# Reading a Binder Interface on a Pentapeptide Repeat Protein

## The two chains

The target is a pentapeptide repeat family protein from a hydrothermal vent metagenome; the sequence shown may be one domain of it. The binder is an 82-residue minibinder. Both chains are numbered from their first residue.

Target sequence: MANISISKLKAMLKEENRPHLLDTDLTGLDLSGMDFSGVTCVKANFSKTSLVRTKFEKAFLSGSNFSGADLNTADFSEATLEKVNFSKANLINATMSRANLTSAKFIQANLKEVSLTFANLTNADLRGADLNAVSFFGANLTGADLTQAKLNKTSFTKAKLDGVKGYKP

Starting binder sequence: QEIEMDNRLEPLNSDPRDPVIRFRVDAEITYRRGGRRRRERRVYFITVPRAPSARPRPTVASEVRALQQAWDAAEARIRAEQ

This is the structural model for those sequences.
Amino acid sequence: MANISISKLKAMLKEENRPHLLDTDLTGLDLSGMDFSGVTCVKANFSKTSLVRTKFEKAFLSGSNFSGADLNTADFSEATLEKVNFSKANLINATMSRANLTSAKFIQANLKEVSLTFANLTNADLRGADLNAVSFFGANLTGADLTQAKLNKTSFTKAKLDGVKGYKP
Amino acid sequence: QEIEMDNRLEPLNSDPRDPVIRFRVDAEITYRRGGRRRRERRVYFITVPRAPSARPRPTVASEVRALQQAWDAAEARIRAEQ
Repeated sequence: MANISISKLKAMLKEENRPHLLDTDLTGLDLSGMDFSGVTCVKANFSKTSLVRTKFEKAFLSGSNFSGADLNTADFSEATLEKVNFSKANLINATMSRANLTSAKFIQANLKEVSLTFANLTNADLRGADLNAVSFFGANLTGADLTQAKLNKTSFTKAKLDGVKGYKP
Repeated sequence: QEIEMDNRLEPLNSDPRDPVIRFRVDAEITYRRGGRRRRERRVYFITVPRAPSARPRPTVASEVRALQQAWDAAEARIRAEQ
């Protein structure tokens, strides 16, 4: 259950010195289409939240929980997402280009048609993820685990694959 | 000459109606001279055509093709300068 109203959240996001949403519970809210660009949301709980077309460009989200969230067409370009949990999230058509996803979890997430170009996915856990039509162009997948991932039409062009599990180039 | 490249590409324009995509390419180039490894950094600005699309949003496949074109153009300039 969320511990902040949508109207209070909107007010906080408009402040000149963007407030930190540390340890904030946002579950159960419909935040679709909202703009969190550049916002700090460290260790925030977005689990099972509706975030369709939500903008997180350049946001600081490390440690946050998006498990089971609906992130269809969300924009995480250049976001800082270290150790973020996206397990079982719907990320269809999202972009995560140039994001820092070091040690992020995507277990059984749906990543169809996601752009991860030049993203840092070092040690990311992608086990069982649907990676159909994903671009990893130029991405760093060092040590990432792709075991049981679906790889139809997935691009690894120019990707760094040292120590990758579950994929043989 | 053997040259290794580690390029990072960033689009500089975002309007999908623009008939071109302009990329900044930050190239990290590694080569051998006199048996020693040398590392060098260069910046290139590369313009490629935007693939025509019946859809309002480009597909991931068209994004990959544009990135490959920009990479190849930067590579050609790097090799010509060596």

Structures and outcomes alike in these notes are computed, not measured, so whether any of these designs really binds is unknown.

## The site

The target offers a surface made of loops. Two aromatic side chains, Phe118 and Phe137, form its greasy center. Around them lie small hydroxyl residues: Ser115, Thr117, Ser135, Ser155 and Thr157. Charges ring the edge, with Glu78, Arg98 and Glu113 on one side of the list and Lys158 and Lys160 on the other.

The starting binder meets this surface with strand 1 and helix 2. On the strand, Asp6 forms a salt bridge with the target's Lys160, and Leu9 rests against the target's Phe118. On the helix, Val60, Glu63, Leu67, Gln68 and Trp71 face the target.

Each step below makes three substitutions at once in the parent sequence, the best design so far. A set that ranks higher becomes the new parent; otherwise the parent stays as it was.

## Strand 1 and helix 2 around the two phenylalanines

Step 1 combines L9M, S14R and Q68S, and it ranks higher than the parent sequence. Leu9 touches the target's Phe118; Met9 reaches both Phe118 and Phe137. Ser14, in a loop, has no lasting contact, whereas Arg14 forms a salt bridge with the target's Glu57. Gln68 gives up its packing against Phe137, since Ser68 only grazes that ring and Thr157. Elsewhere, the binder's Arg55 gains a salt bridge with the target's Glu113. The added contacts probably outweigh the one lost, though the three substitutions cannot be separated. All three are carried forward.

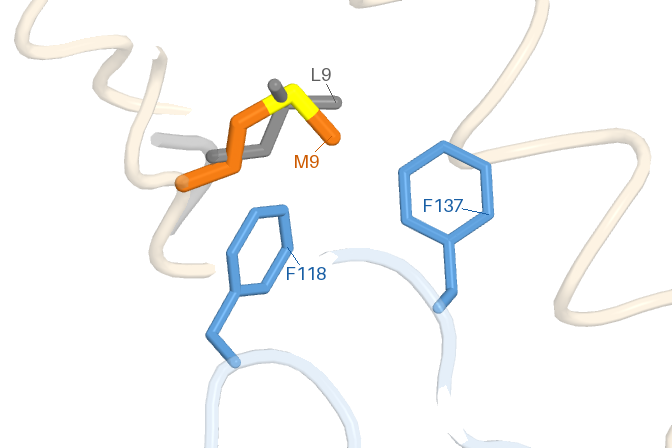
Close-up of L9M near the target's Phe118 and Phe137, with the old side chain in gray, the new one in orange and the target's residues in blue. Only one of the repeated predictions is pictured each time, with dashes for its possible hydrogen bonds; the text goes by what most predictions agree on, which may be fewer bonds.

Step 2 brings E63V, L67G and S68Q, all on helix 2, and is predicted to destabilize the complex severely. In the parent, Glu63 hydrogen-bonds to the target's Ser115 and Leu67 lies against Thr117 and Phe137. The variant has no reliable predicted placement on the target, so its new contacts cannot be read. A plausible reason is that valine cannot replace the hydrogen bond from Glu63's side chain, while glycine has no side chain to cover the phenylalanine.

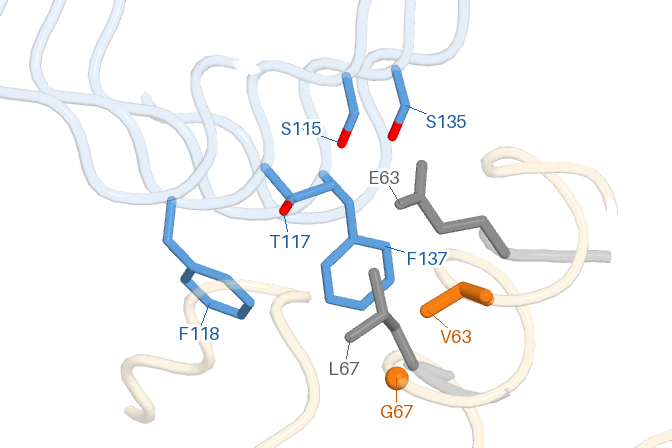
Close-up of E63V and L67G, the variant laid onto the earlier design's pose, with the target's Ser115, Thr117, Phe118, Ser135 and Phe137.

Step 3 tries D6Y, E10W and W71E, and is expected to be a much weaker binder. Here too the predicted placement is unreliable. The parent's Asp6 pairs with the target's Lys160, its Glu10 lies against Arg98 but close to the like-charged Glu78, and its Trp71 covers Phe137 and Lys158. Tyrosine carries no charge to offer the lysine, and glutamate has no aromatic surface for Phe137; either loss may contribute.

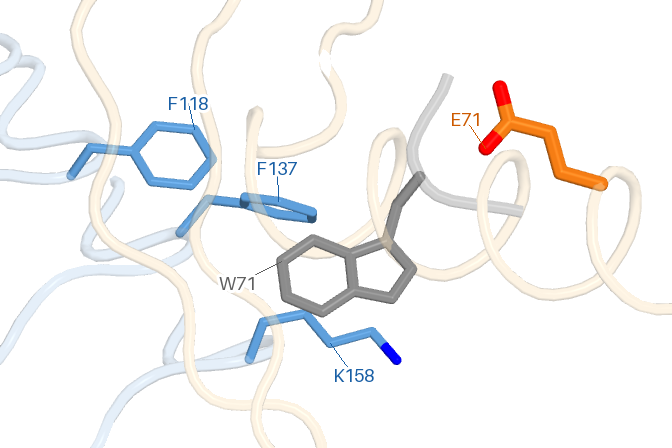
Close-up of W71E, the variant laid onto the earlier design's pose, with the target's Phe118, Phe137 and Lys158.

Step 4 substitutes P11W, R57N and L67Y, and is computed to be strongly unfavorable. Pro11 only brushes the target's Arg98 in the parent. Arg57 does more, its side chain hydrogen-bonding to the backbone of the target's Asn93 and Glu113, and Leu67 fills space by Thr117 and Phe137. No dependable pose emerges for the variant. Added bulk at positions 11 and 67 may be hard to accommodate, but the contacts cannot confirm it.

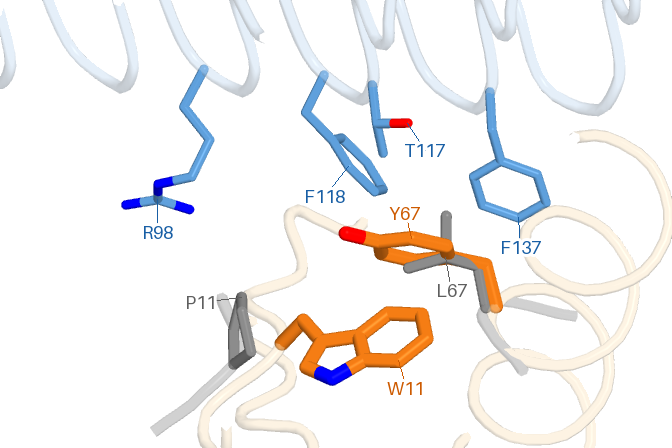
Close-up of L67Y and P11W with the target's Arg98, Thr117, Phe118 and Phe137.

## Helix 2 over the serines, and strand 1 near Glu78 and Arg98

Step 5 joins R8Q, P56E and V64E, and is predicted to bind more tightly than the parent sequence. Val64 has only light contact with the target's Ser135, Phe137, Ser155 and Thr157. Glu64 hydrogen-bonds to Ser135 and Ser155 and also rests against Ser135 and Phe137. A polar side chain plausibly suits this hydroxyl-rich patch better than valine does.

The exchange has costs. Arg8 loses its side-chain hydrogen bond to the backbone of Phe118, Arg55 loses its salt bridge with Glu113, and Arg57 lets go of Glu113's backbone. In return, Glu63 adds a hydrogen bond to Thr117 and Leu67 reaches Phe118. Position 56 touches nothing on the target before or after. All three substitutions join the parent.

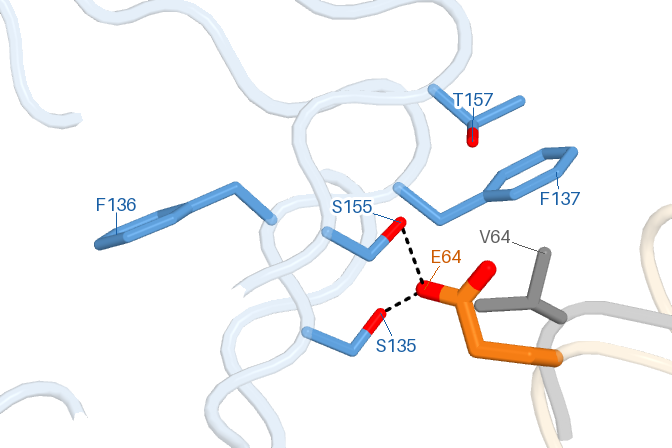
Close-up of V64E with the target's Ser135, Phe136, Phe137, Ser155 and Thr157.

Step 6 takes M9L, E10R and V43T, and it ranks far lower. Leu9 still covers the target's Phe118, and its backbone gains a hydrogen bond to Arg98. Arg10 forms a salt bridge with the target's Glu78, yet now sits beside the like-charged Arg98. Position 43 has no lasting contact either way. Meanwhile, the salt bridge between the binder's Asp6 and the target's Lys160 disappears. Crowding two positive charges together may cost more than the new pairing returns.

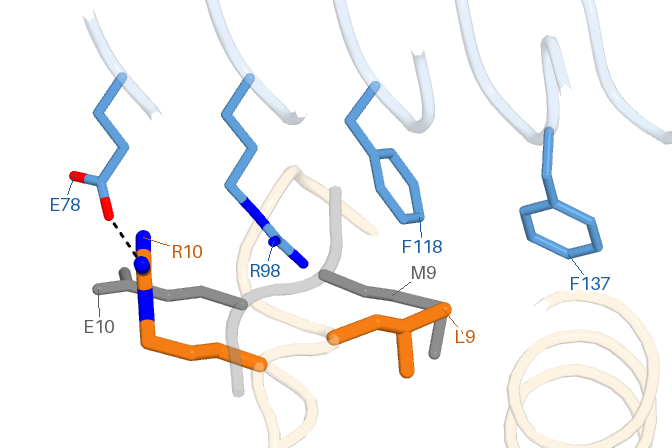
Close-up of E10R and M9L with the target's Glu78, Arg98, Phe118 and Phe137.

Step 7 uses E10K, V60L and L67F, and is predicted to bind much more weakly. Lys10 pairs with the target's Glu78 and keeps its packing on Arg98, while Phe67 holds the same three neighbors as Leu67: Thr117, Phe118 and Phe137. Leu60, however, loses Val60's contact with Ser135. Both of Glu63's hydrogen bonds vanish, as does the Asp6 salt bridge with Lys160, even though Asp72 gains one with Lys158. The lost polar contacts fit the drop, whichever substitution causes them.

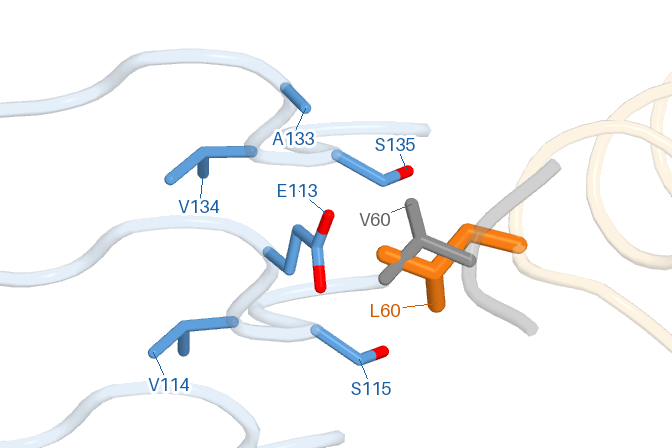
Close-up of V60L with the target's Glu113, Val114, Ser115, Ala133, Val134 and Ser135.

Step 8 pairs N7L with P16H and S68Q, and is computed to be neutral, level with the parent sequence, which therefore stays in place. Leu7 touches the target's Phe118 as lightly as Asn7 does, and position 16 has no lasting contact with either residue. Gln68 lies more fully against Phe137 than Ser68. That extra contact brings no visible benefit in this combination.

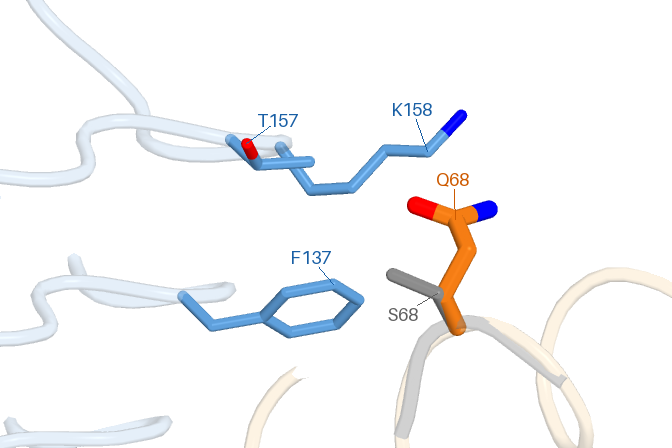
Close-up of S68Q with the target's Phe137, Thr157 and Lys158.

Step 9 applies D6G, E10H and S68M, and is computed to be unfavorable. Gly6 has no side chain, so the salt bridge with the target's Lys160 is gone. His10 still rests against Arg98, and Met68 gains contact with Phe137 and Lys158. The lost charge pair is a reasonable suspect, since the other two positions keep or add contact.

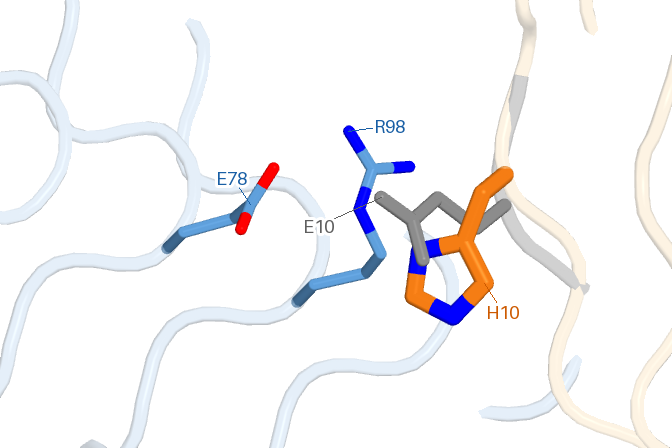
Close-up of E10H with the target's Glu78 and Arg98.

## The middle of helix 2

Step 10 introduces E10Y, E63A and L67N, and is expected to be a far weaker binder. The parent's Glu63 hydrogen-bonds to the target's Ser115 and Thr117, and its Leu67 lies against Thr117, Phe118 and Phe137. The variant's pose is too uncertain to read. Alanine cannot make Glu63's side-chain hydrogen bonds, and asparagine is a polar choice beside two phenylalanines; both may hurt.

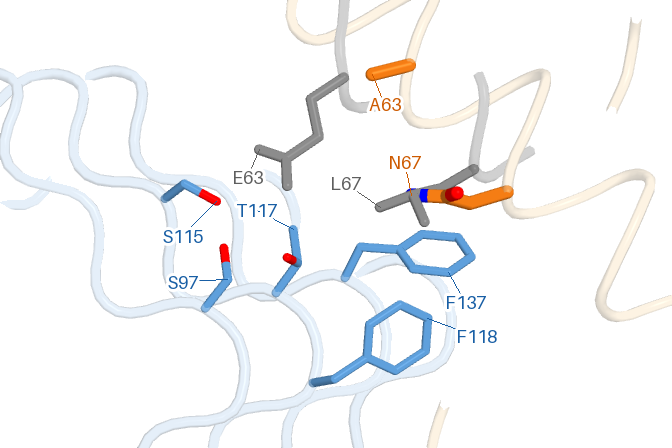
Close-up of L67N and E63A with the target's Ser97, Ser115, Thr117, Phe118 and Phe137.

Step 11 sets R14P beside E63K and E64Y, and is predicted to destabilize the complex strongly. Arg14 now only skims the target's Glu78, but Glu63 and Glu64 together hydrogen-bond to four hydroxyl residues: Ser115, Thr117, Ser135 and Ser155. Again no trustworthy pose results. Replacing both acids removes two negative charges from this face of the helix, which may be part of the problem.

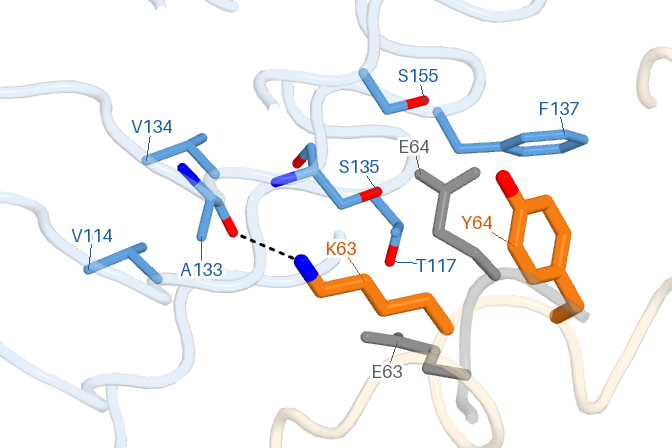
Close-up of E64Y and E63K with the target's Val114, Thr117, Ala133, Val134, Ser135, Phe137 and Ser155.

Step 12 installs R14Y, E64L and L67V, and ranks far lower than the parent sequence. The predicted placement is once more unreliable. Leucine cannot form the side-chain hydrogen bonds that Glu64 makes to the target's Ser135 and Ser155, and valine is smaller than the leucine covering Phe118 and Phe137. These losses may act together.

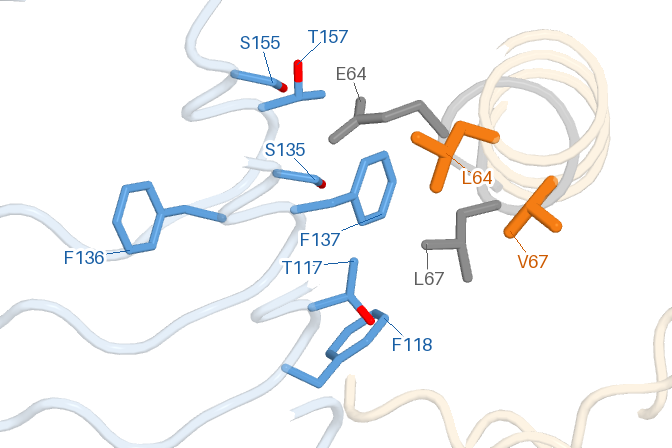
Close-up of E64L and L67V, the variant laid onto the earlier design's pose, with the target's Thr117, Phe118, Ser135, Phe136, Phe137, Ser155 and Thr157.

Step 13 makes N7F, L67Q and S68E, and is predicted to bind more weakly. Gln67 keeps contact with the target's Thr117 and Phe137 but loses Phe118, and Glu63 drops its hydrogen bond to Thr117. Glu68 gains packing on Phe137, while Phe7 touches Phe118 no more than Asn7 did. Swapping a greasy side chain for a polar one next to aromatic rings is a likely contributor.

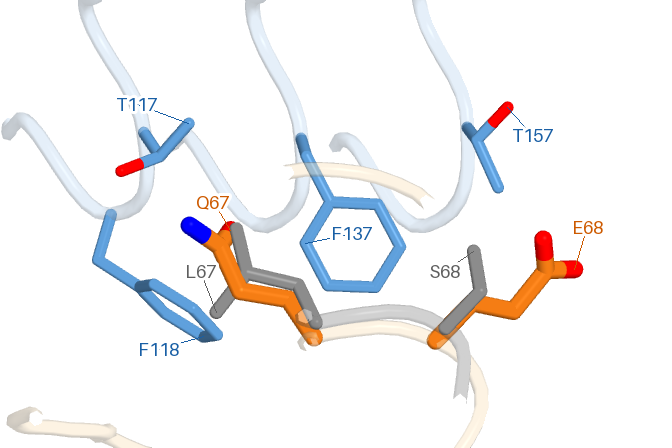
Close-up of L67Q and S68E with the target's Thr117, Phe118, Phe137 and Thr157.

## The charged edge and the ends of the contact surface

Step 14 tests E10R with R50P and R77E, and is computed to be highly unfavorable. Positions 50 and 77 have no lasting target contact before or after, so E10R is the only substitution at the interface itself. As in step 6, Arg10 bridges to the target's Glu78 but crowds Arg98, and Asp6 loses Lys160. Repulsion from Arg98 is a plausible cause, although a new proline could also disturb the binder's own fold.

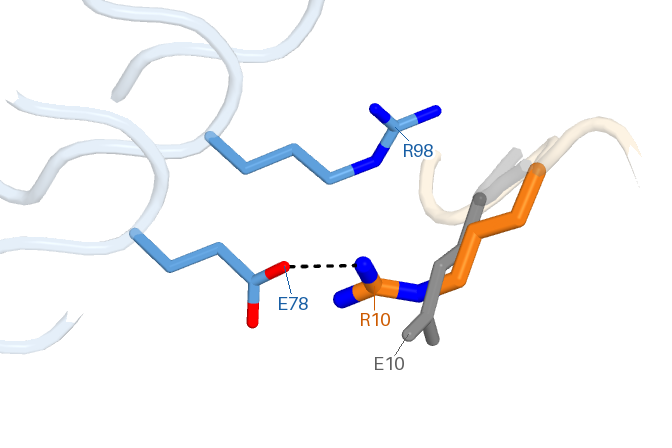
Close-up of E10R with the target's Glu78 and Arg98.

Step 15 changes D6S, E64D and W71Y, and is expected to be a much weaker binder. Asp64 reproduces every contact Glu64 makes with the target's Ser135, Ser155 and Phe137. The visible losses lie elsewhere: Ser6 has no salt bridge with Lys160, and Tyr71 keeps Phe137 and Lys158 but not Phe118. Losing a charge pair and some aromatic coverage fits the result.

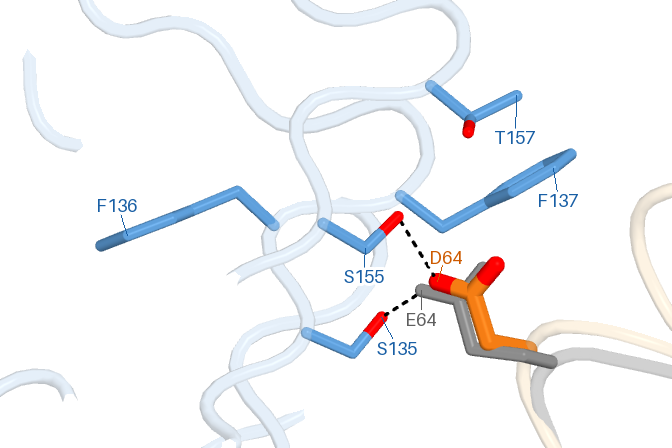
Close-up of E64D with the target's Ser135, Phe136, Phe137, Ser155 and Thr157.

Step 16 places R14V, E63D and L67Y in the parent sequence, and is predicted to destabilize the complex greatly. Asp63, one carbon shorter than glutamate, has no lasting contact where Glu63 holds the target's Ser115 and Thr117. Tyr67 gains a hydrogen bond to Arg98 and keeps both phenylalanines, but leaves Thr117. Glu10 also loses its packing on Arg98. The shorter acid may simply fail to reach.

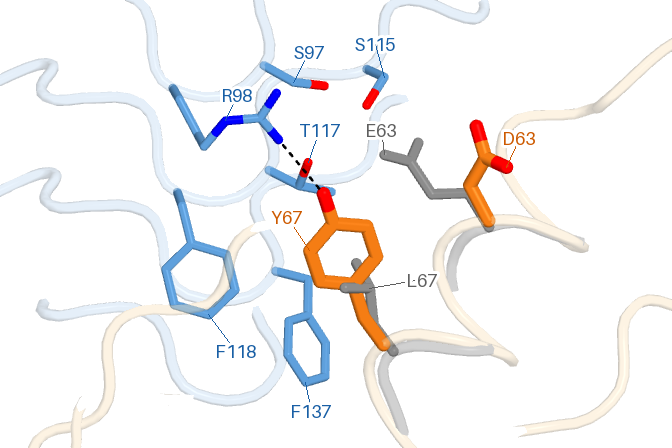
Close-up of L67Y and E63D with the target's Ser97, Arg98, Ser115, Thr117, Phe118 and Phe137.

Step 17 swaps in N7Y, E64D and S68N, and ranks far lower. Asp64 keeps its hydrogen bonds to the target's Ser135 and Ser155 and adds one to Thr157. Asn68 gains packing on Phe137, and Tyr7 still only grazes Phe118. Against this, Glu63 loses its hydrogen bond to Thr117 and Leu67 loses Phe118. These modest shifts do not fully explain so large a drop.

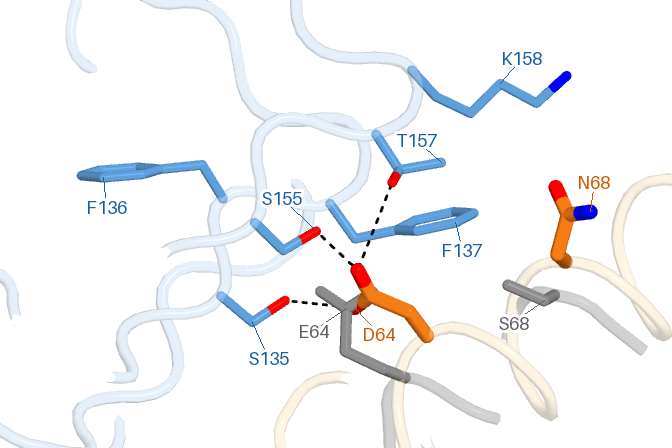
Close-up of E64D and S68N with the target's Ser135, Phe136, Phe137, Ser155, Thr157 and Lys158.

Step 18 substitutes E10F, V60G and E64R, and is computed to be severely unfavorable. Val60 touches the target's Glu113, Ser115 and Ser135 in the parent, and Glu64 hydrogen-bonds to two serines. No firm pose is available for the variant. Glycine leaves no side chain to fill Val60's place, which may matter alongside the charge reversal at position 64.

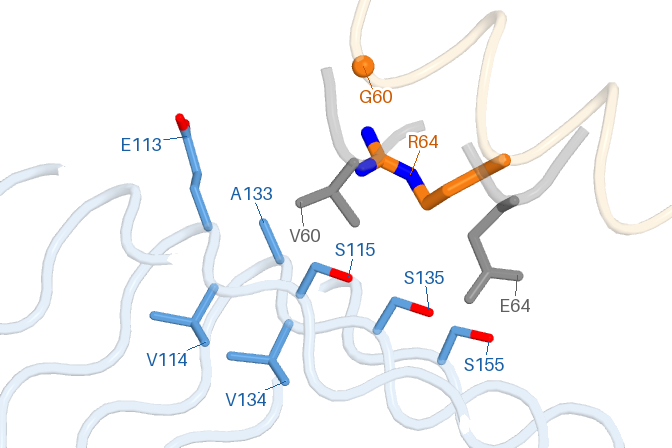
Close-up of E64R and V60G, the variant laid onto the earlier design's pose, with the target's Glu113, Val114, Ser115, Ala133, Val134, Ser135 and Ser155.

## The complete interface

The best design overall is the parent that emerged from step 5. It carries L9M, S14R, Q68S, R8Q, P56E and V64E, and is predicted to bind far more tightly than the starting sequence.

Final binder sequence: QEIEMDNQMEPLNRDPRDPVIRFRVDAEITYRRGGRRRRERRVYFITVPRAPSARERPTVASEERALSQAWDAAEARIRAEQ

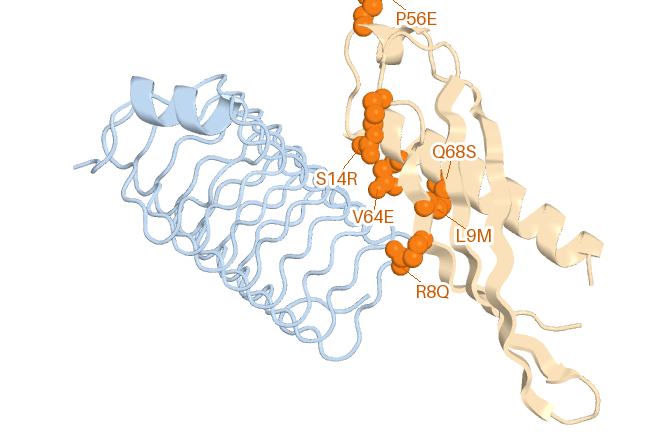
The whole final complex, with the target in pale blue, the binder in pale orange and the side chains that differ from the start as orange spheres.

## What this target wants from a binder

Every step changes three residues, so these lessons are what the predictions favor, not proven effects of single substitutions.

On helix 2, the predictions favor a greasy side chain of leucine's size at position 67, against Thr117, Phe118 and Phe137. Every replacement tried there, whether smaller, polar or aromatic, belongs to a set that ranks lower. Trp71 adds broad aromatic cover, and both sets that alter it also fall. Val60 fits beside Glu113, Ser115 and Ser135; neither leucine nor glycine appears in a successful set.

Between these contacts, the target's hydroxyl groups favor acids. Glu63 serves Ser115 and Thr117, and Glu64 serves Ser135 and Ser155. Aspartate at 63 loses its contacts, while aspartate at 64 keeps the hydrogen bonds, so its part in two poor results remains unclear.

On strand 1, an acid at position 6 suits Lys160, and Met9 suits Phe118. Glu10 is a compromise, near the like-charged Glu78 but resting against Arg98. Arginine or lysine there gains Glu78, yet each time the Asp6 salt bridge disappears and the ranking drops sharply. Aromatic residues and histidine at position 10 also occur only in lower-ranking sets.

Position 68 looks more tolerant: serine and glutamine both appear in sets that hold level with or beat their parent. More contact there does not reliably help. The predictions therefore advise protecting the greasy center, the paired glutamates and the Asp6 salt bridge first, and being wary of a new contact that costs an old one.